# Tuning a minibinder against NIF3

The starting design is a 70-residue minibinder, modelled against NGG1p interacting factor NIF3 from Acinetobacter nectaris, possibly a single domain of that protein.

Target sequence: MLKFIYFVPESHLEKTKQAIFLAKAGESEKYEHCVWQVKGLGQFKAKQGAKPFLGQIDQLEHVEEWRVETIVREENARHVLNALLDTHPYEEPAFEFKSSMN

Starting binder: ELRFTRNSNISIEENLEIFKSEVEEYILNEGDEVVLKFYPAGLSSEEMADFLAEQLEIIDEARRKKREQQ

The predicted pose of the binder on its target:
Amino acid sequence: MLKFIYFVPESHLEKTKQAIFLAKAGESEKYEHCVWQVKGLGQFKAKQGAKPFLGQIDQLEHVEEWRVETIVREENARHVLNALLDTHPYEEPAFEFKSSMN
Amino acid sequence: ELRFTRNSNISIEENLEIFKSEVEEYILNEGDEVVLKFYPAGLSSEEMADFLAEQLEIIDEARRKKREQQ
């Protein structure tokens, strides 16, 4: 069993969750759609010389993103990743898989 | 924990060789948690999924080898 963590804007939170649940993320023997999610509030101010992808130089920007955490069986990991990538608004979303021995 | 991120300046095969070496040593030294982080740009979705699958196989094999040494 892997732990899967990703970050997503609120606009796509439900869409990405539904996609990975269809790929069997959040599923164990007795439960399904298991997820832990936390809303995060980030901020940044781009300094001169930055390559702004959001906001403008010298302006304080606020970013709301959700950290979503769930469980994924190893046999489903590639399908879960594909489901996230197909529905996430970013081409390079932030995510990770954690594997432990138990 | 062992955290690994792909080096985009070398091939996928070279990344897997480095990953295997690091994971095997880590697990042999009683390491437990391996974290597979988001990789830099340069891979398609299918290539990322294939890379993930190879990394999981490497972890599983390293854990099997560790158990066989007991």
């Amino acid at each position: 069993m892997l732990k899967f963590i990703y970050f997503v804007p609120e606009s796509h939170l439900e869409k990405t969750k539904q996609a990975i649940f269809l790929a069997k993320a959040g599923e164990s023997e007795k439960y399904e759609h298991c997820v832990w999610q936390v809303k995060g509030l980030g901020q940044f101010k781009a300094k001169q010389g930055a390559k702004p992808f959001l906001g403008q130089i010298d302006q304080l920007e606020h970013v709301e993103e959700w950290r979503v955490e769930t469980i994924v069986r190893e046999e489903n990991a590639r399908h879960v990743l594909n489901a996230l990538l197909d529905t996430h608004p970013y081409e390079e979303p932030a995510f990770e898989f954690k594997s432990s021995m138990n | 924990e062992l955290r690994f991120t792909r080096n985009s300046n070398i091939s996928i095969e070279e990344n897997l060789e480095i990953f295997k070496s690091e994971v095997e040593e880590y697990i042999l030294n009683e390491g437990d948690e391996v974290v597979l982080k988001f990789y830099p740009a340069g891979l398609s979705s299918e290539e990322m999924a294939d890379f993930l699958a190879e990394q999981l196989e490497i972890i599983d094999e390293a854990r099997r080898k560790k158990r066989e040494q007991q």

The binder's second strand pairs with a target strand, its Val34, Leu36 and Phe38 forming backbone hydrogen bonds with target Ser99, Phe97 and Phe95. Its second helix lies against target Leu2 and the helical residues Ala77, Arg78, Leu81 and Leu85.

All structures and outcomes here are computed, so real binding may differ. Each mutant alters the binder and is compared with the working design, the best so far.

## 1. R3Y

Arg3, on the binder's first strand, forms a salt bridge with target Glu96. Might R3Y be expected to bind more poorly?

No; binding should be similar. Tyrosine makes no lasting target contact, which suggests the bridge is dispensable.

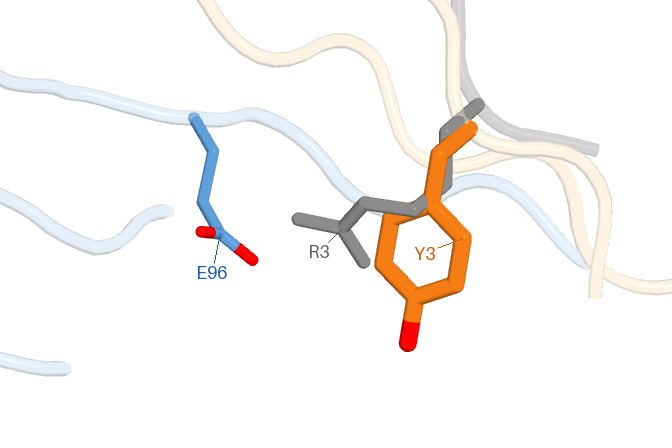
R3Y near target Glu96, with the old side chain gray, the new one orange and target residues blue. These views use one predicted model apiece and draw its polar contacts as dashes; some don't hold up in repeat predictions, and the text doesn't count them.

## 2. A49L

Ala49, on the second helix, rests against target Arg78. Is A49L predicted to be the better binder?

No, it is predicted to be comparable. Leucine also reaches target Leu81, Asn82 and Leu85, but the added contact brings no clear benefit.

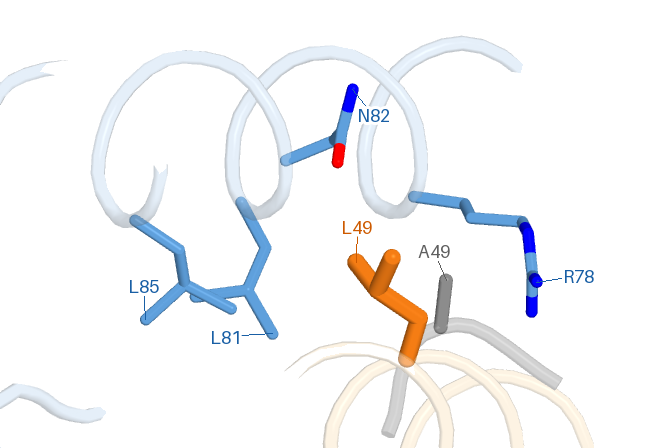
A49L with target Arg78, Leu81, Asn82 and Leu85.

## 3. R3Q

R3Q puts a neutral, polar side chain in place of the arginine paired with target Glu96. How does predicted binding shift, if at all?

It hardly shifts. Glutamine keeps no regular hold on the target, again implying that this bridge matters little.

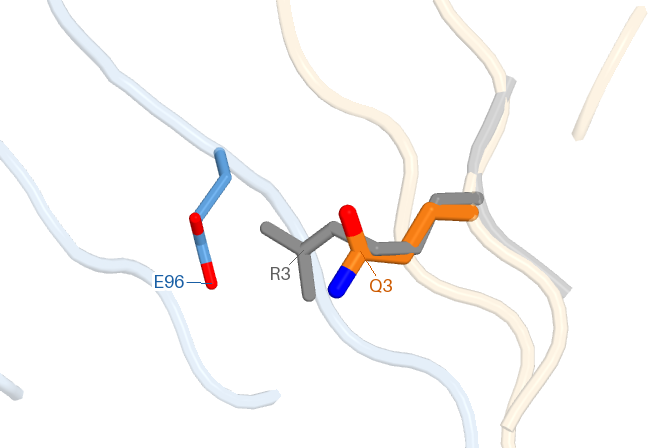
R3Q near target Glu96.

## 4. I59R

Ile59, on the second helix, only grazes target Ser99. Might I59R be expected to bind more poorly?

Yes, far more poorly, and the mutant cannot be placed reliably on the target. So slight an original contact does not explain this; isoleucine may support the binder's own fold.

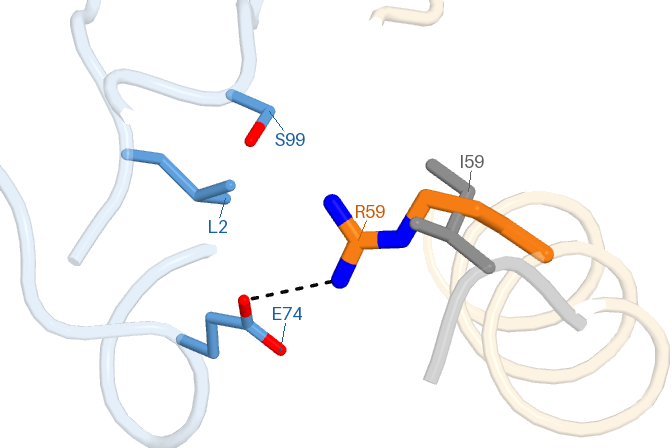
I59R with target Leu2, Glu74 and Ser99.

## 5. L56R

Leu56, on the second helix, nestles against target Leu2. Is L56R predicted to bind better?

No, far worse, with no dependable bound arrangement. A long, charged side chain probably fits this hydrophobic contact badly.

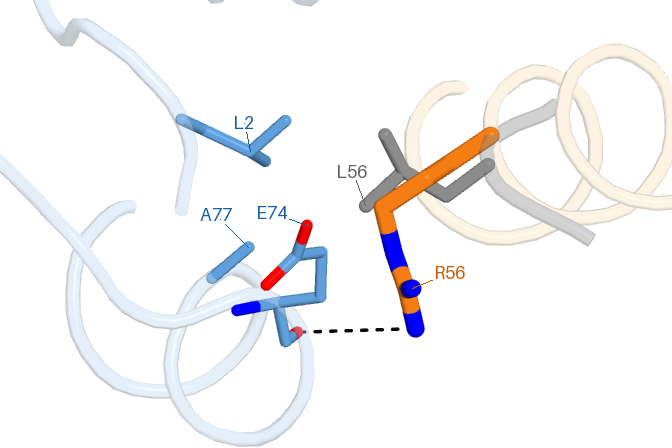
L56R with target Leu2, Glu74 and Ala77.

## 6. L56K

L56K offers target Leu2 a slender, flexible lysine in place of leucine. Which way, if any, does predicted binding move?

It moves sharply downward, and the docking is again uncertain. Leucine's compact, nonpolar shape seems hard to replace.

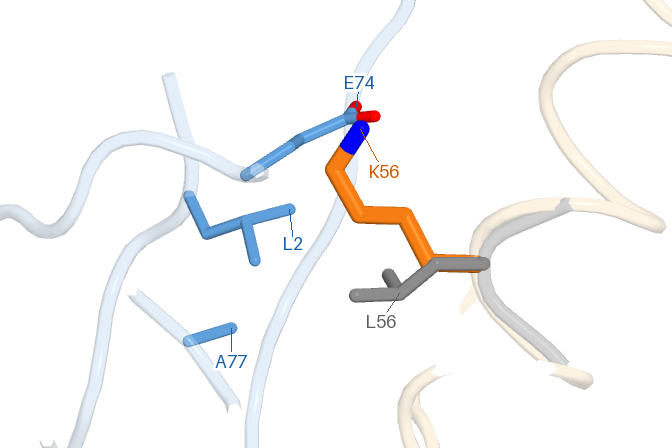
L56K laid onto the earlier design's pose, with target Leu2, Glu74 and Ala77.

## 7. L56Y

L56Y replaces the same leucine, beside target Leu2, with an uncharged aromatic residue. Should we expect poorer binding?

Yes, much poorer, and no trustworthy complex emerges. Charge alone cannot explain the losses here, so size and shape probably count too.

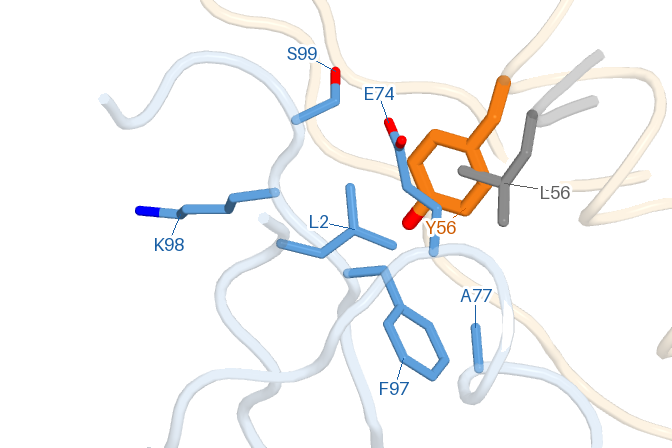
L56Y with target Leu2, Glu74, Ala77, Phe97, Lys98 and Ser99.

## 8. M48W

Met48, early in the second helix, leans on target Leu85. Is M48W predicted to be the better binder?

No, it is predicted to be worse. Tryptophan still meets target Leu85, but its rigid rings may fit less well than flexible methionine.

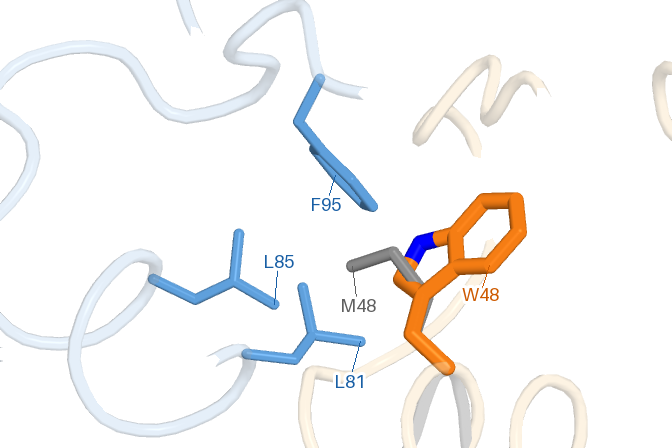
M48W with target Leu81, Leu85 and Phe95.

## 9. L36Y

Leu36, on the second strand, meets target Phe97 through both backbone and side chain. How does L36Y shift predicted binding, if at all?

It shifts downward. Tyrosine keeps both contacts, while binder Arg63 loses some hold on target Ser99 and Ser100 and pairs with target Glu74. The larger ring may nudge the helix.

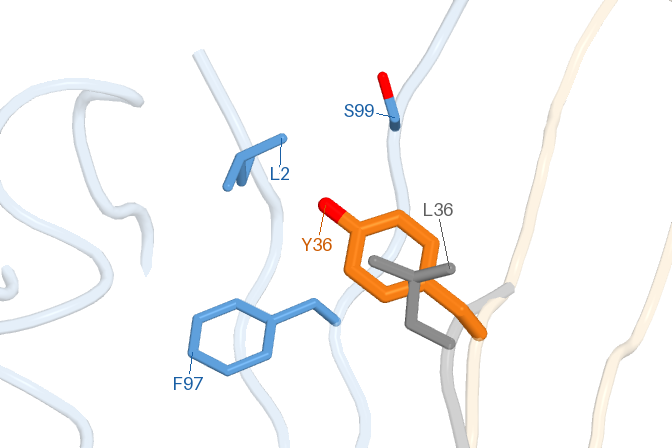
L36Y with target Leu2, Phe97 and Ser99.

## 10. R63E

Arg63, late in the second helix, hydrogen-bonds to target Ser99 and Ser100 and touches Met101. Might R63E be expected to weaken binding?

No; binding should be similar. Glutamate keeps only the target Met101 contact, but binder Ile27 and Val34 now reach that methionine too, perhaps compensating.

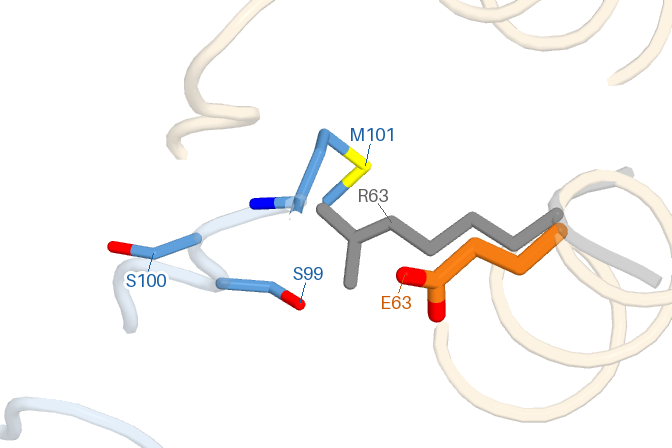
R63E with target Ser99, Ser100 and Met101.

## 11. A49Q

A49Q lengthens the alanine beside target Arg78 into a polar amide. Is this mutant predicted to bind better?

No, about equally. Glutamine adds contact with target Leu81 and a hydrogen bond to target Asn82. As with leucine, there seems to be room but little reward.

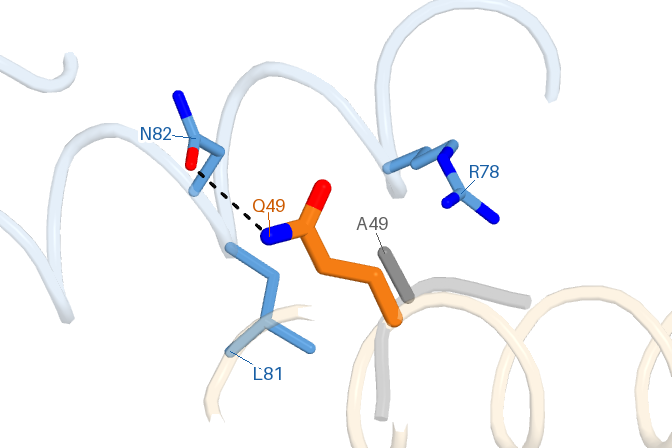
A49Q with target Arg78, Leu81 and Asn82.

## 12. K66Y

Lys66, near the end of the second helix, has no persistent contact with the target. How does K66Y change predicted binding, if at all?

It shifts upward, and this mutant becomes the working design. Tyrosine makes no persistent contact either, though binder Asp32 now touches target Ser100. The contacts leave the gain largely unexplained.

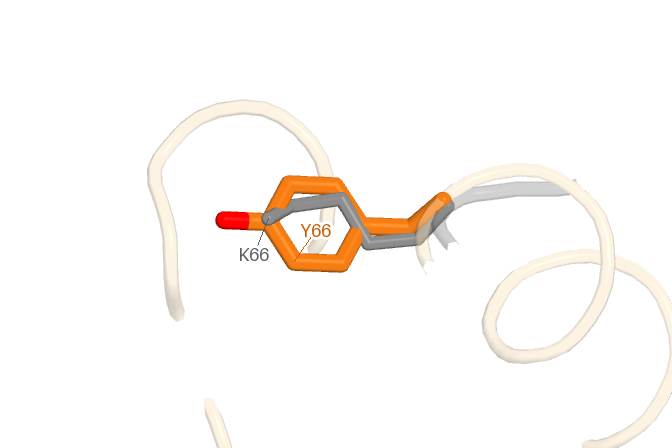
K66Y, with no target residue close enough to draw.

## 13. L56F

L56F exchanges the leucine against target Leu2 for a wholly nonpolar ring. Might binding be expected to suffer?

Yes, greatly. Phenylalanine touches target Leu2 and Phe97, but binder Leu52 loses target Ala77 and Leu81. The ring may prop the helix away, and all the replacements tried suggest a space closely fitted to leucine.

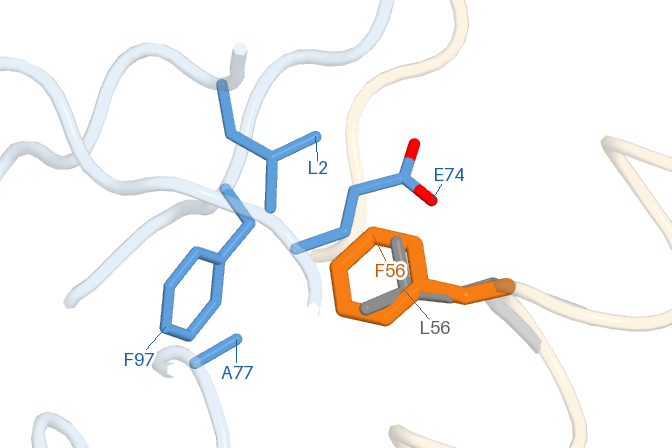
L56F with target Leu2, Glu74, Ala77 and Phe97.

## 14. A49D

A49D puts a negative charge where alanine touches target Arg78. Is it predicted to be the better binder?

No, it is predicted to be worse. Aspartate hydrogen-bonds to target Asn82 but forms no salt bridge with Arg78. Binder Asp50 loses its bridge to that arginine, and binder Phe38 its backbone bond to target Phe95. Since leucine and glutamine are tolerated, the charge is the likely problem.

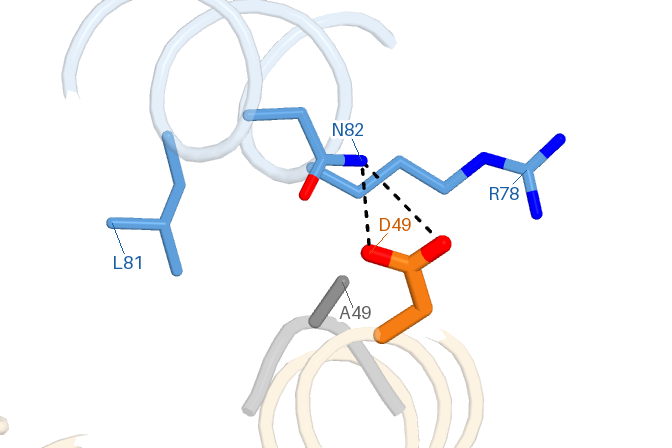
A49D with target Arg78, Leu81 and Asn82.

## 15. L52Y

Leu52, midway along the second helix, sits among target Ala77, Leu81 and Phe97. What does L52Y do to predicted binding?

It falls steeply, and the binder's placement becomes unreliable. This hydrophobic pocket probably cannot accommodate a larger ring with a polar tip.

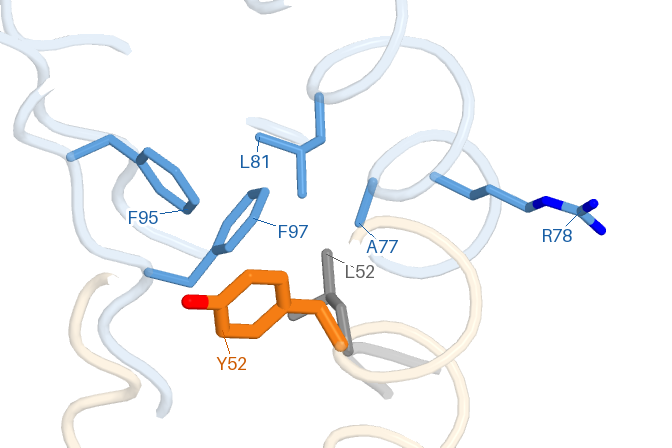
L52Y with target Ala77, Arg78, Leu81, Phe95 and Phe97.

## 16. M48I

M48I swaps the methionine against target Leu85 for a branched side chain of similar size. Might it be expected to bind more poorly?

Yes, poorer binding is expected, although isoleucine touches target Leu81 as well as Leu85. Taken with tryptophan, this suggests the site prefers a flexible, unbranched chain.

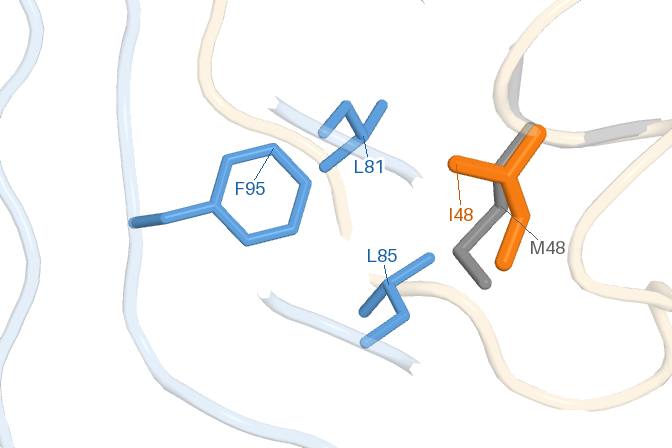
M48I with target Leu81, Leu85 and Phe95.

## 17. D50K

Asp50, on the second helix, forms a salt bridge with target Arg78. Is D50K predicted to bind better?

No, worse. Lysine merely brushes the arginine, and trading attraction for like-charge repulsion is the likely cost.

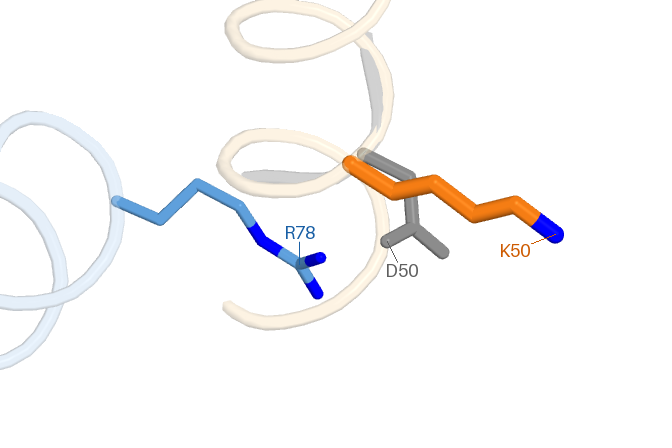
D50K with target Arg78.

## 18. A53D

Ala53, a helical turn beyond binder Ala49, makes only glancing contact with target Arg78. How does predicted binding shift with A53D, if at all?

It shifts upward, and the mutation joins K66Y in the working design. Aspartate lies against target Arg78 and forms a salt bridge with it, as does binder Glu46. This pairing apparently outweighs the loss of binder Phe38's backbone bond to target Phe95.

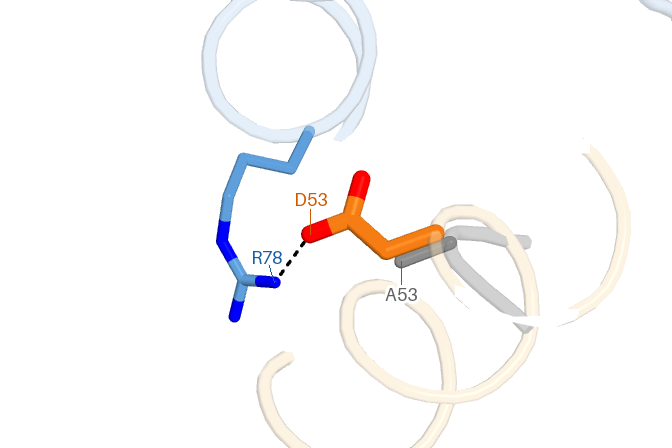
A53D with target Arg78.

## 19. D32V

Asp32, in the loop before the second strand, touches target Ser100 and hydrogen-bonds to the backbone of target Met101. Might D32V be expected to bind more poorly?

No; it should bind better, and it is kept. Valine rests against target Met101 and bonds with it backbone to backbone, while binder Arg67 also reaches that methionine. Valine favors strands, so it may extend the pairing while giving methionine a nonpolar neighbor.

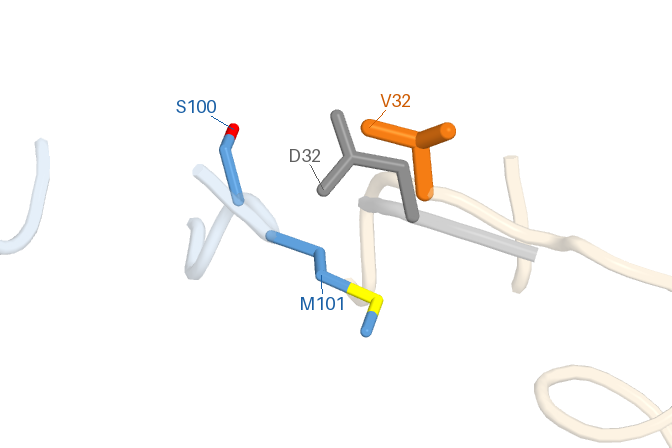
D32V with target Ser100 and Met101.

## What this target wants from a binder

The best design is D32V/A53D/K66Y. It is predicted to bind far better than the start, with a confidently modelled interface in which binder Tyr66 now also touches target Met101.

Final binder: ELRFTRNSNISIEENLEIFKSEVEEYILNEGVEVVLKFYPAGLSSEEMADFLDEQLEIIDEARRKYREQQ

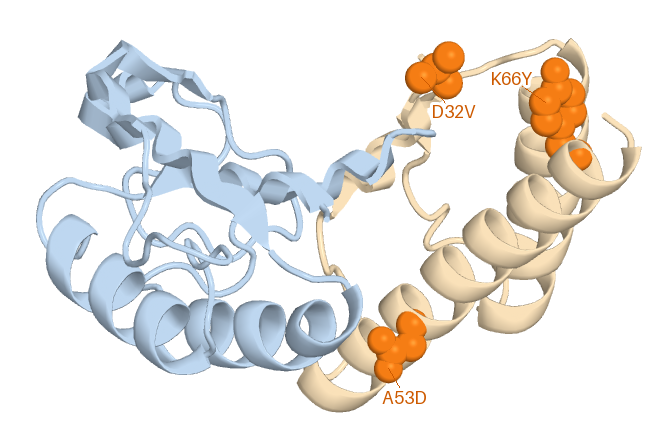
The final complex, with the target pale blue, the binder pale orange and the side chains that differ from the start as orange spheres.

The predictions favor a strand paired along the target's Phe97 to Met101, with valine at binder position 32. Beside it, they favor closely fitted hydrophobic side chains: binder Leu36 at target Phe97, Met48 at target Leu85, Leu52 among target Ala77, Leu81 and Phe97, and Leu56 at target Leu2. Aromatic replacements fare worse at each of these positions. Positive charge at binder position 56 or in place of Ile59, and isoleucine at 48, are also best avoided.

Around target Arg78, the predictions favor aspartate at binder positions 50 and 53 but an uncharged residue at 49, so the placement of a charge matters as well as its sign. Tyrosine is preferred to lysine at binder position 66, for unclear reasons. Binder positions 3 and 63 tolerate the changes tried, and extra contacts alone do not ensure better predicted binding.